Side-chain swaps in a minibinder against LptE

The target was the LPS-assembly lipoprotein LptE from Comamonas: MRKRTLLSLMALAPVVSACGFRLRGVPTFPFSSLYLQAPEGSPLTREVLRHLATAGSALQIVLPPAASSSAQVTLRLLGERRERIVLAKTVSGQVREVELRLTTRFSLVDNEGRIWIEDAELSQKRDMSYSETLALAKDEEEAALYRNMYADMAQQILRRLQAAHPPAGE

The starting design was a minibinder of 83 residues: GDEEYYEVLRAQFRRFREIIEYLRERGGDVDGIEAKFERYAAAFLENPEVDDEETIRRYFYYFLLINLGQYMDEDEIEAIAAQ

The site included a target helix bearing R46, L49 and R50, the loop residue E40, and a stretch from I61 to A66. The binder met it mainly with its third helix, helped by its second and fourth. All structures were computer models, and every binding outcome was a prediction drawn from them, not a measurement. Each design was made from, and compared with, the best one so far, called the baseline.

The first swap, I66→A, was predicted to be advantageous. In the binder's third helix, isoleucine had rested against target L49, I61 and L63, whereas alanine reached only I61. The pose shifted, letting binder Y62 hydrogen-bond to the backbone of target G41 and binder Q70 meet target T54. Less bulk perhaps allowed better seating, and this became the baseline.

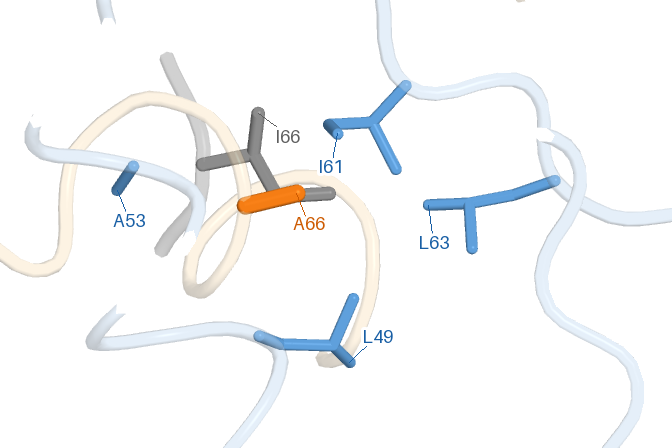
I66→A near target L49, A53, I61 and L63, with the old side chain gray, the new one orange and target residues blue. Only one of the repeated predictions is pictured each time, with dashes for its possible hydrogen bonds; a bond that most other predictions lack is treated as absent in the text.

G69→A, a turn further along, was predicted to be tolerated. Glycine had grazed target R50 and A53, and alanine grazed only A53. The binder moved and its Q70 left target T54. The added methyl brought no evident benefit and was not kept.

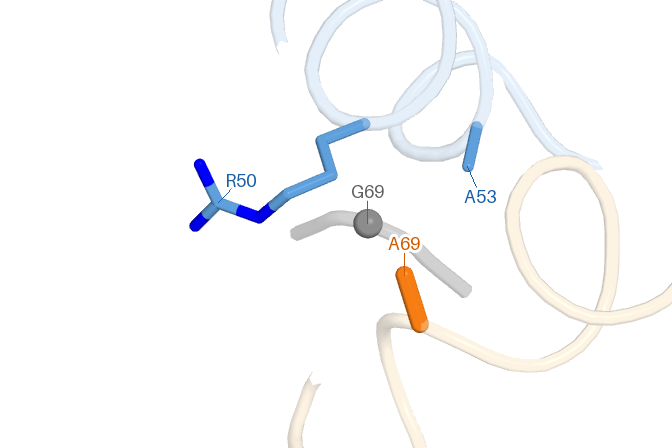
G69→A near target R50 and A53.

For T55→Y, the prediction was advantageous. This third-helix threonine had no lasting contact, while tyrosine just reached target P64 and P65. Aromatic rings pair well with proline, but so light a touch hardly explained the gain, especially as binder N47 and Y59 lost contacts with target P65, and binder Y62 lost its hydrogen bond. Y55 joined the baseline.

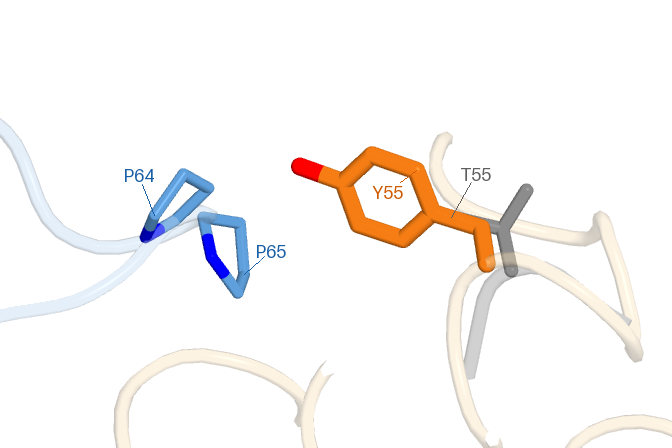
T55→Y near target P64 and P65.

L65→D was predicted to be severely damaging. Leucine, in the middle of the third helix, had nestled against target R46, L49 and R50, and with aspartate no reliable pose emerged. Although the arginines might seem to invite an acid, their hydrocarbon stems and L49 probably formed a greasy patch ill suited to a short, charged group.

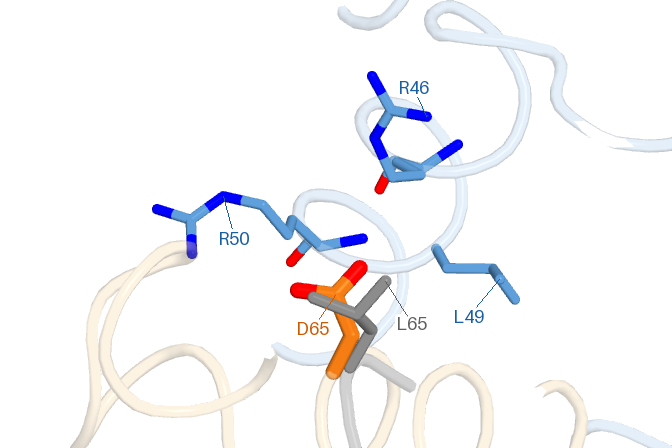
L65→D laid onto the earlier pose, with target R46, L49 and R50.

G69→S came out as advantageous in the predictions and was carried forward. Serine lay against target R50, which glycine had only brushed, though binder Q70 lost a hydrogen bond to the backbone of target A53. A small polar group may suit this spot beside an arginine better than alanine's methyl, although alanine was tried on an earlier baseline.

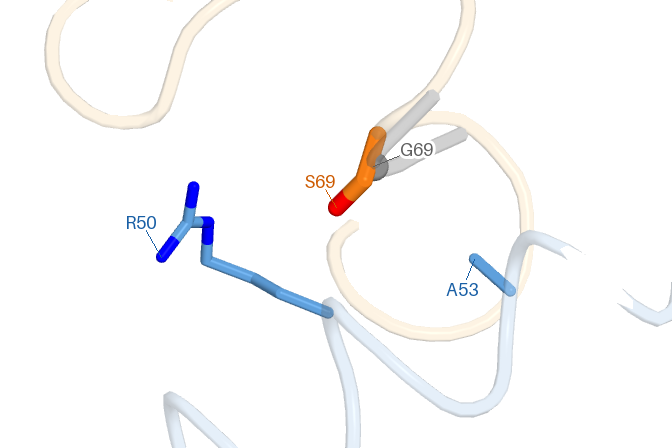
G69→S near target R50 and A53.

In the second helix, A43→M was predicted to be highly damaging. Alanine had fitted against target P65 and A66, and methionine kept only A66. Binder Y40 gained contacts with target L63 and P64, but binder K36 lost its hydrogen bond to the backbone of target G56. The longer side chain may have disturbed a close fit against the proline loop.

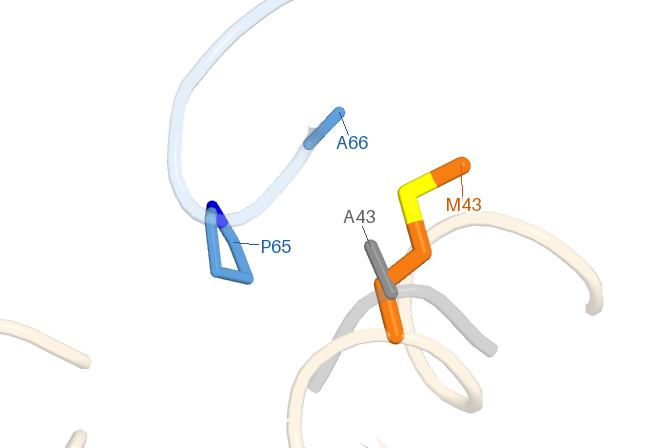
A43→M near target P65 and A66.

Together, F13→R/R39→Q/E54→A were predicted to be tolerated. In the second helix, Q39 hydrogen-bonded to target Q60, which arginine had only skimmed, while binder positions 13 and 54 stayed free of steady contact. Binder Q70 regained its bond to target A53, and binder Y62 left target L63. The baseline stood.

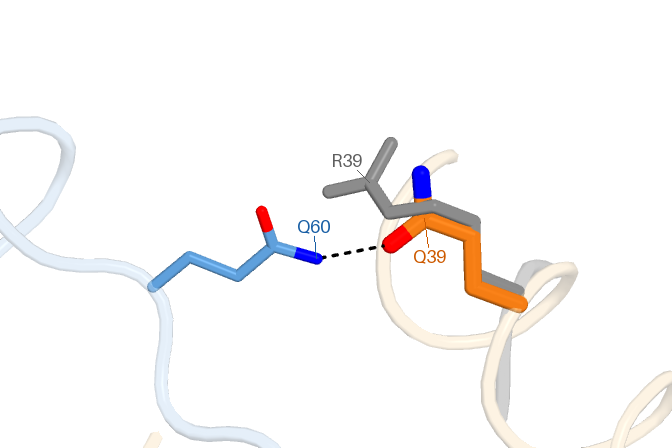
R39→Q near target Q60.

F63→Y was predicted to do severe damage. Both rings, in the third helix, only grazed target L63, and binder Y62 lost its packing there. That loss had just been tolerated, so the contacts did not explain the outcome. The added hydroxyl may have been hard to accommodate in nonpolar surroundings.

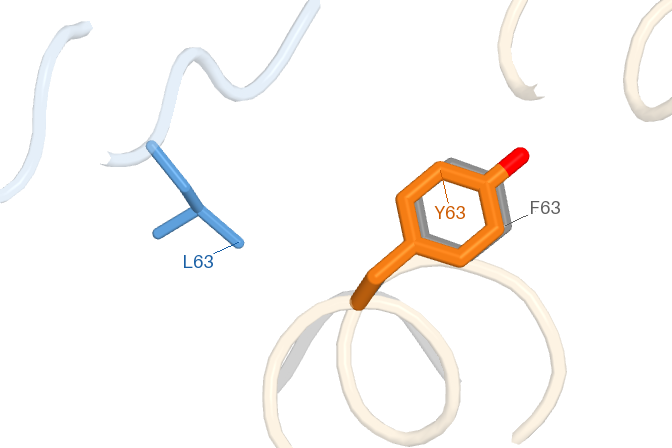
F63→Y near target L63.

The combination V8→Y/K36→N/L65→D was predicted to be very damaging and gave no dependable pose. Binder V8 had no steady target contact, K36 had bonded to the backbone of target G56, and L65 had covered the patch around target L49. Since L65→D alone had also left no reliable pose, it was the likeliest cause.

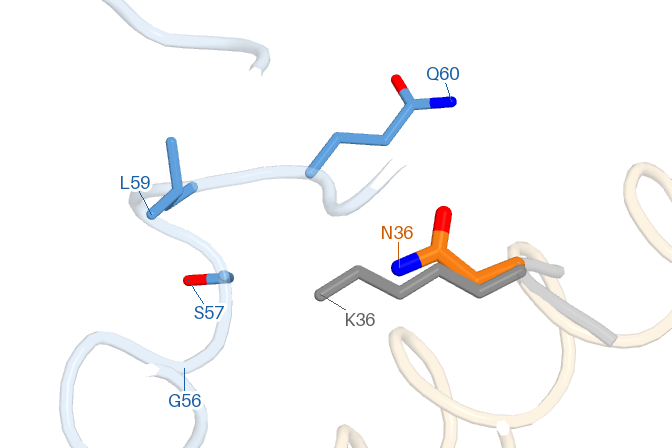
K36→N laid onto the earlier pose, with target G56, S57, L59 and Q60.

K36→N/M72→L/I77→L was predicted to be advantageous and became the baseline. In the second helix, asparagine gave up lysine's bond to target G56 and lightly touched target Q60. Binder positions 72, in a loop, and 77, in the fourth helix, had no steady contact before or after. Binder Q70 bonded to the backbone of target A53, and binder Y62 left target L63. No single swap could be credited.

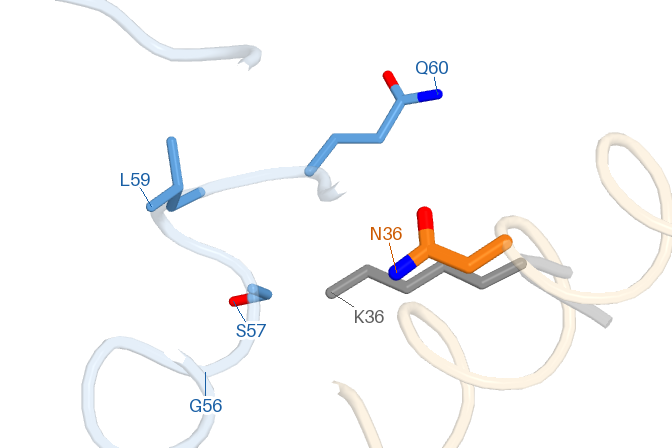
K36→N near target G56, S57, L59 and Q60.

With E25→R/R39→Q/E54→A, the change was predicted to be tolerated. Binder Q39 traded arginine's packing against target Q60 for a hydrogen bond, and binder E74 gained a salt bridge to target R50. Binder positions 25 and 54 made no lasting contact. The new polar links brought no net gain, and the set was dropped.

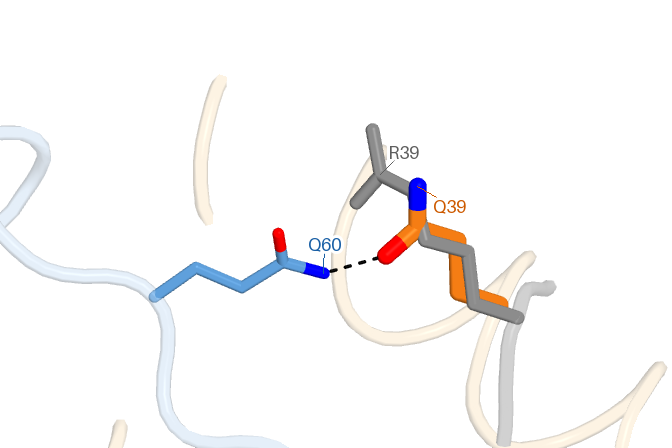
R39→Q near target Q60.

The charge reversal R58→E was predicted to be tolerated. This third-helix arginine had formed a salt bridge with target E40. Glutamate put like charges close together, yet still lay against E40 and hydrogen-bonded to the backbone of target G41. Binder Y62 regained target L63, while binder R39 left target Q60. The salt bridge seemed dispensable, but R58 stayed.

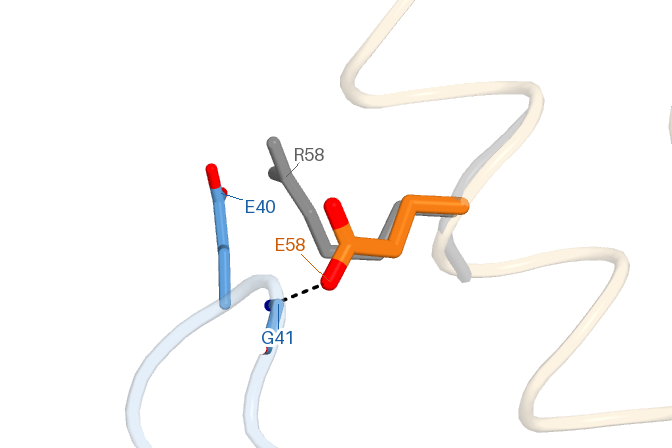
R58→E near target E40 and G41, with the old binder laid onto the new pose.

On this baseline, L65→D was again predicted to be severely damaging. Without leucine against target R46, L49 and R50, no credible pose remained, so the intervening gains had not relieved the apparent need for a nonpolar side chain.

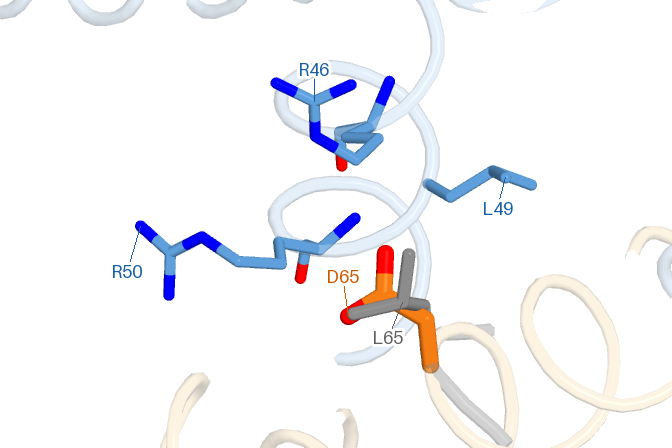
L65→D laid onto the earlier pose, with target R46, L49 and R50.

E7→A, in the first helix, was predicted to be tolerated. The pose shifted, but neither side chain held a target contact, and the baseline was unchanged.

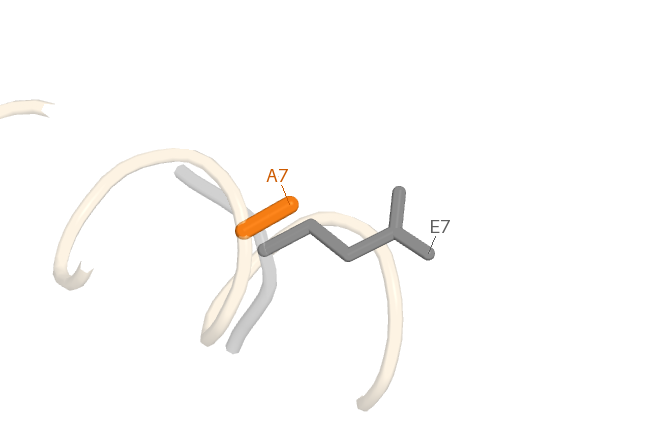
E7→A, with no target residue close enough to draw.

The predictions rated R58→T as tolerated. Threonine lost both the packing and the salt bridge with target E40, while binder Y59 took up packing and a hydrogen bond there, perhaps compensating. Again position 58 did not seem to need a positive charge, though the swap was not adopted.

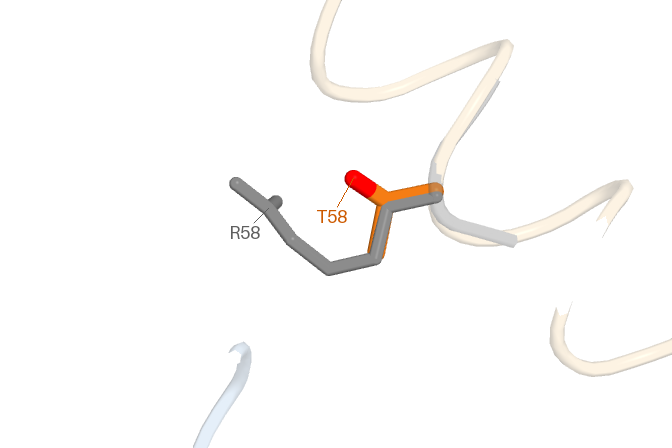
R58→T, with the old binder laid onto the new pose and no target residue close enough to draw.

E53→V was predicted to be tolerated and was not retained. Although in the third helix, neither glutamate nor valine engaged the target steadily, which probably made the lost charge unimportant.

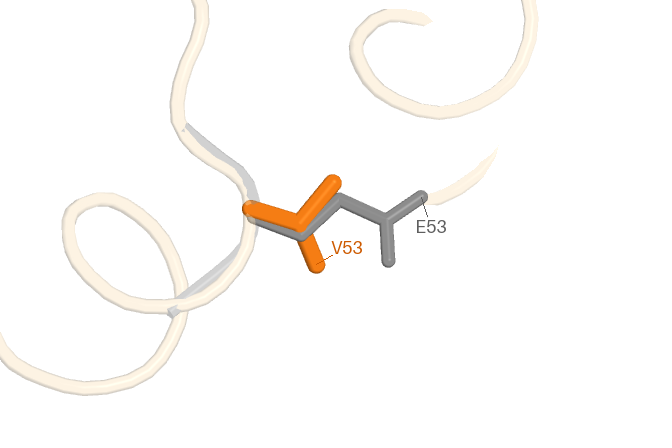
E53→V, with the old binder laid onto the new pose and no target residue close enough to draw.

L65→I was predicted to be damaging, though less so than aspartate. Isoleucine still met target R46, L49 and R50, but binder S69 lost target R50, and binder Q70 lost its packing and hydrogen bond with target A53. Branching near the backbone may have displaced the next helical turn, suggesting that shape mattered as well as greasiness.

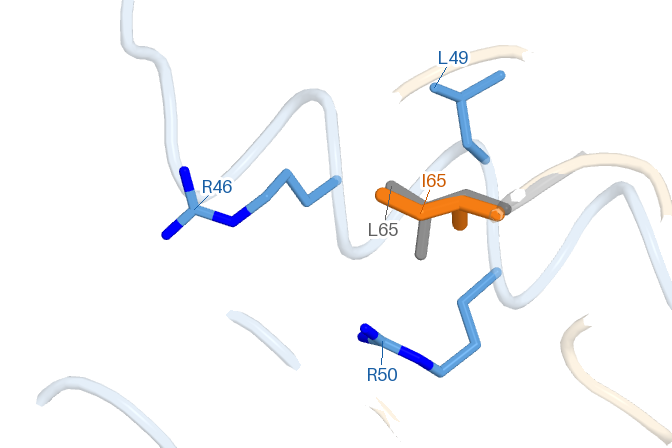
L65→I near target R46, L49 and R50.

By itself, F13→R was predicted to be advantageous and was kept. Neither residue at this first-helix position had a steady target contact, but binder Y59 gained packing and a hydrogen bond with target E40. Any effect was presumably indirect, and the contacts left it largely unexplained. On an earlier baseline, a set containing this swap had merely been tolerated.

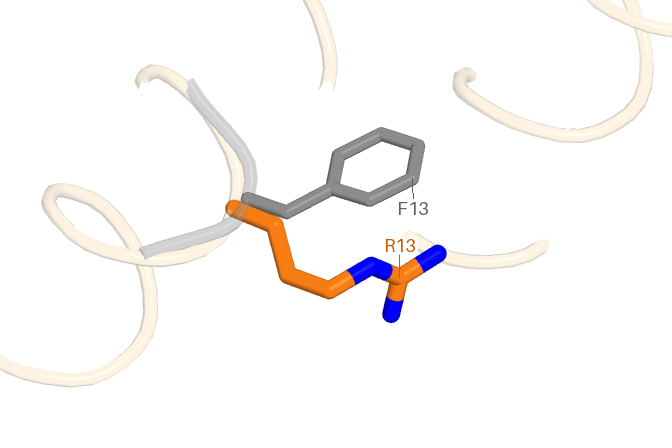
F13→R, with the old binder laid onto the new pose and no target residue close enough to draw.

That design, carrying F13→R/K36→N/T55→Y/I66→A/G69→S/M72→L/I77→L, was the best overall. It was predicted to bind far better than the start, with a confidently modelled interface.

Its sequence was: GDEEYYEVLRAQRRRFREIIEYLRERGGDVDGIEANFERYAAAFLENPEVDDEEYIRRYFYYFLLANLSQYLDEDELEAIAAQ

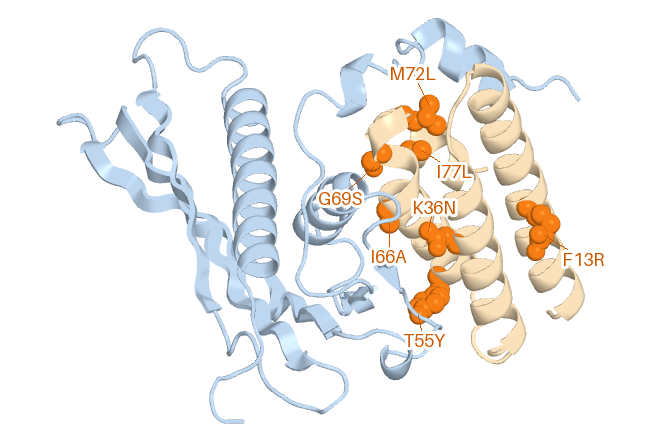
The final complex, with the target pale blue, the binder pale orange and side chains that differ from the start as orange spheres.

For this target, the predictions favored an interface centered on the binder's third helix, with leucine at 65 against target R46, L49 and R50. Nearby they favored small side chains: alanine at 66 against target I61, serine at 69 against target R50, and alanine at 43 against target P65 and A66. They also preferred tyrosine at 55 and arginine at 13, for less evident reasons.

Around that center, binder Y59, Y61 and Y62 covered target E40, P64, R46, T45 and L49. Binder F44 and N47 met target P65, binder R39 met target Q60, binder Q70 met target A53 and T54, and binder E74 paired with target R46. Of these, only R39 was ever swapped, so the others' needs remained untested.

The predictions argued against aspartate or isoleucine at binder position 65, methionine at 43 and tyrosine at 63, and were largely indifferent to charge at 58. Overall, they favored a snug fit more consistently than added bulk or extra polar bonds.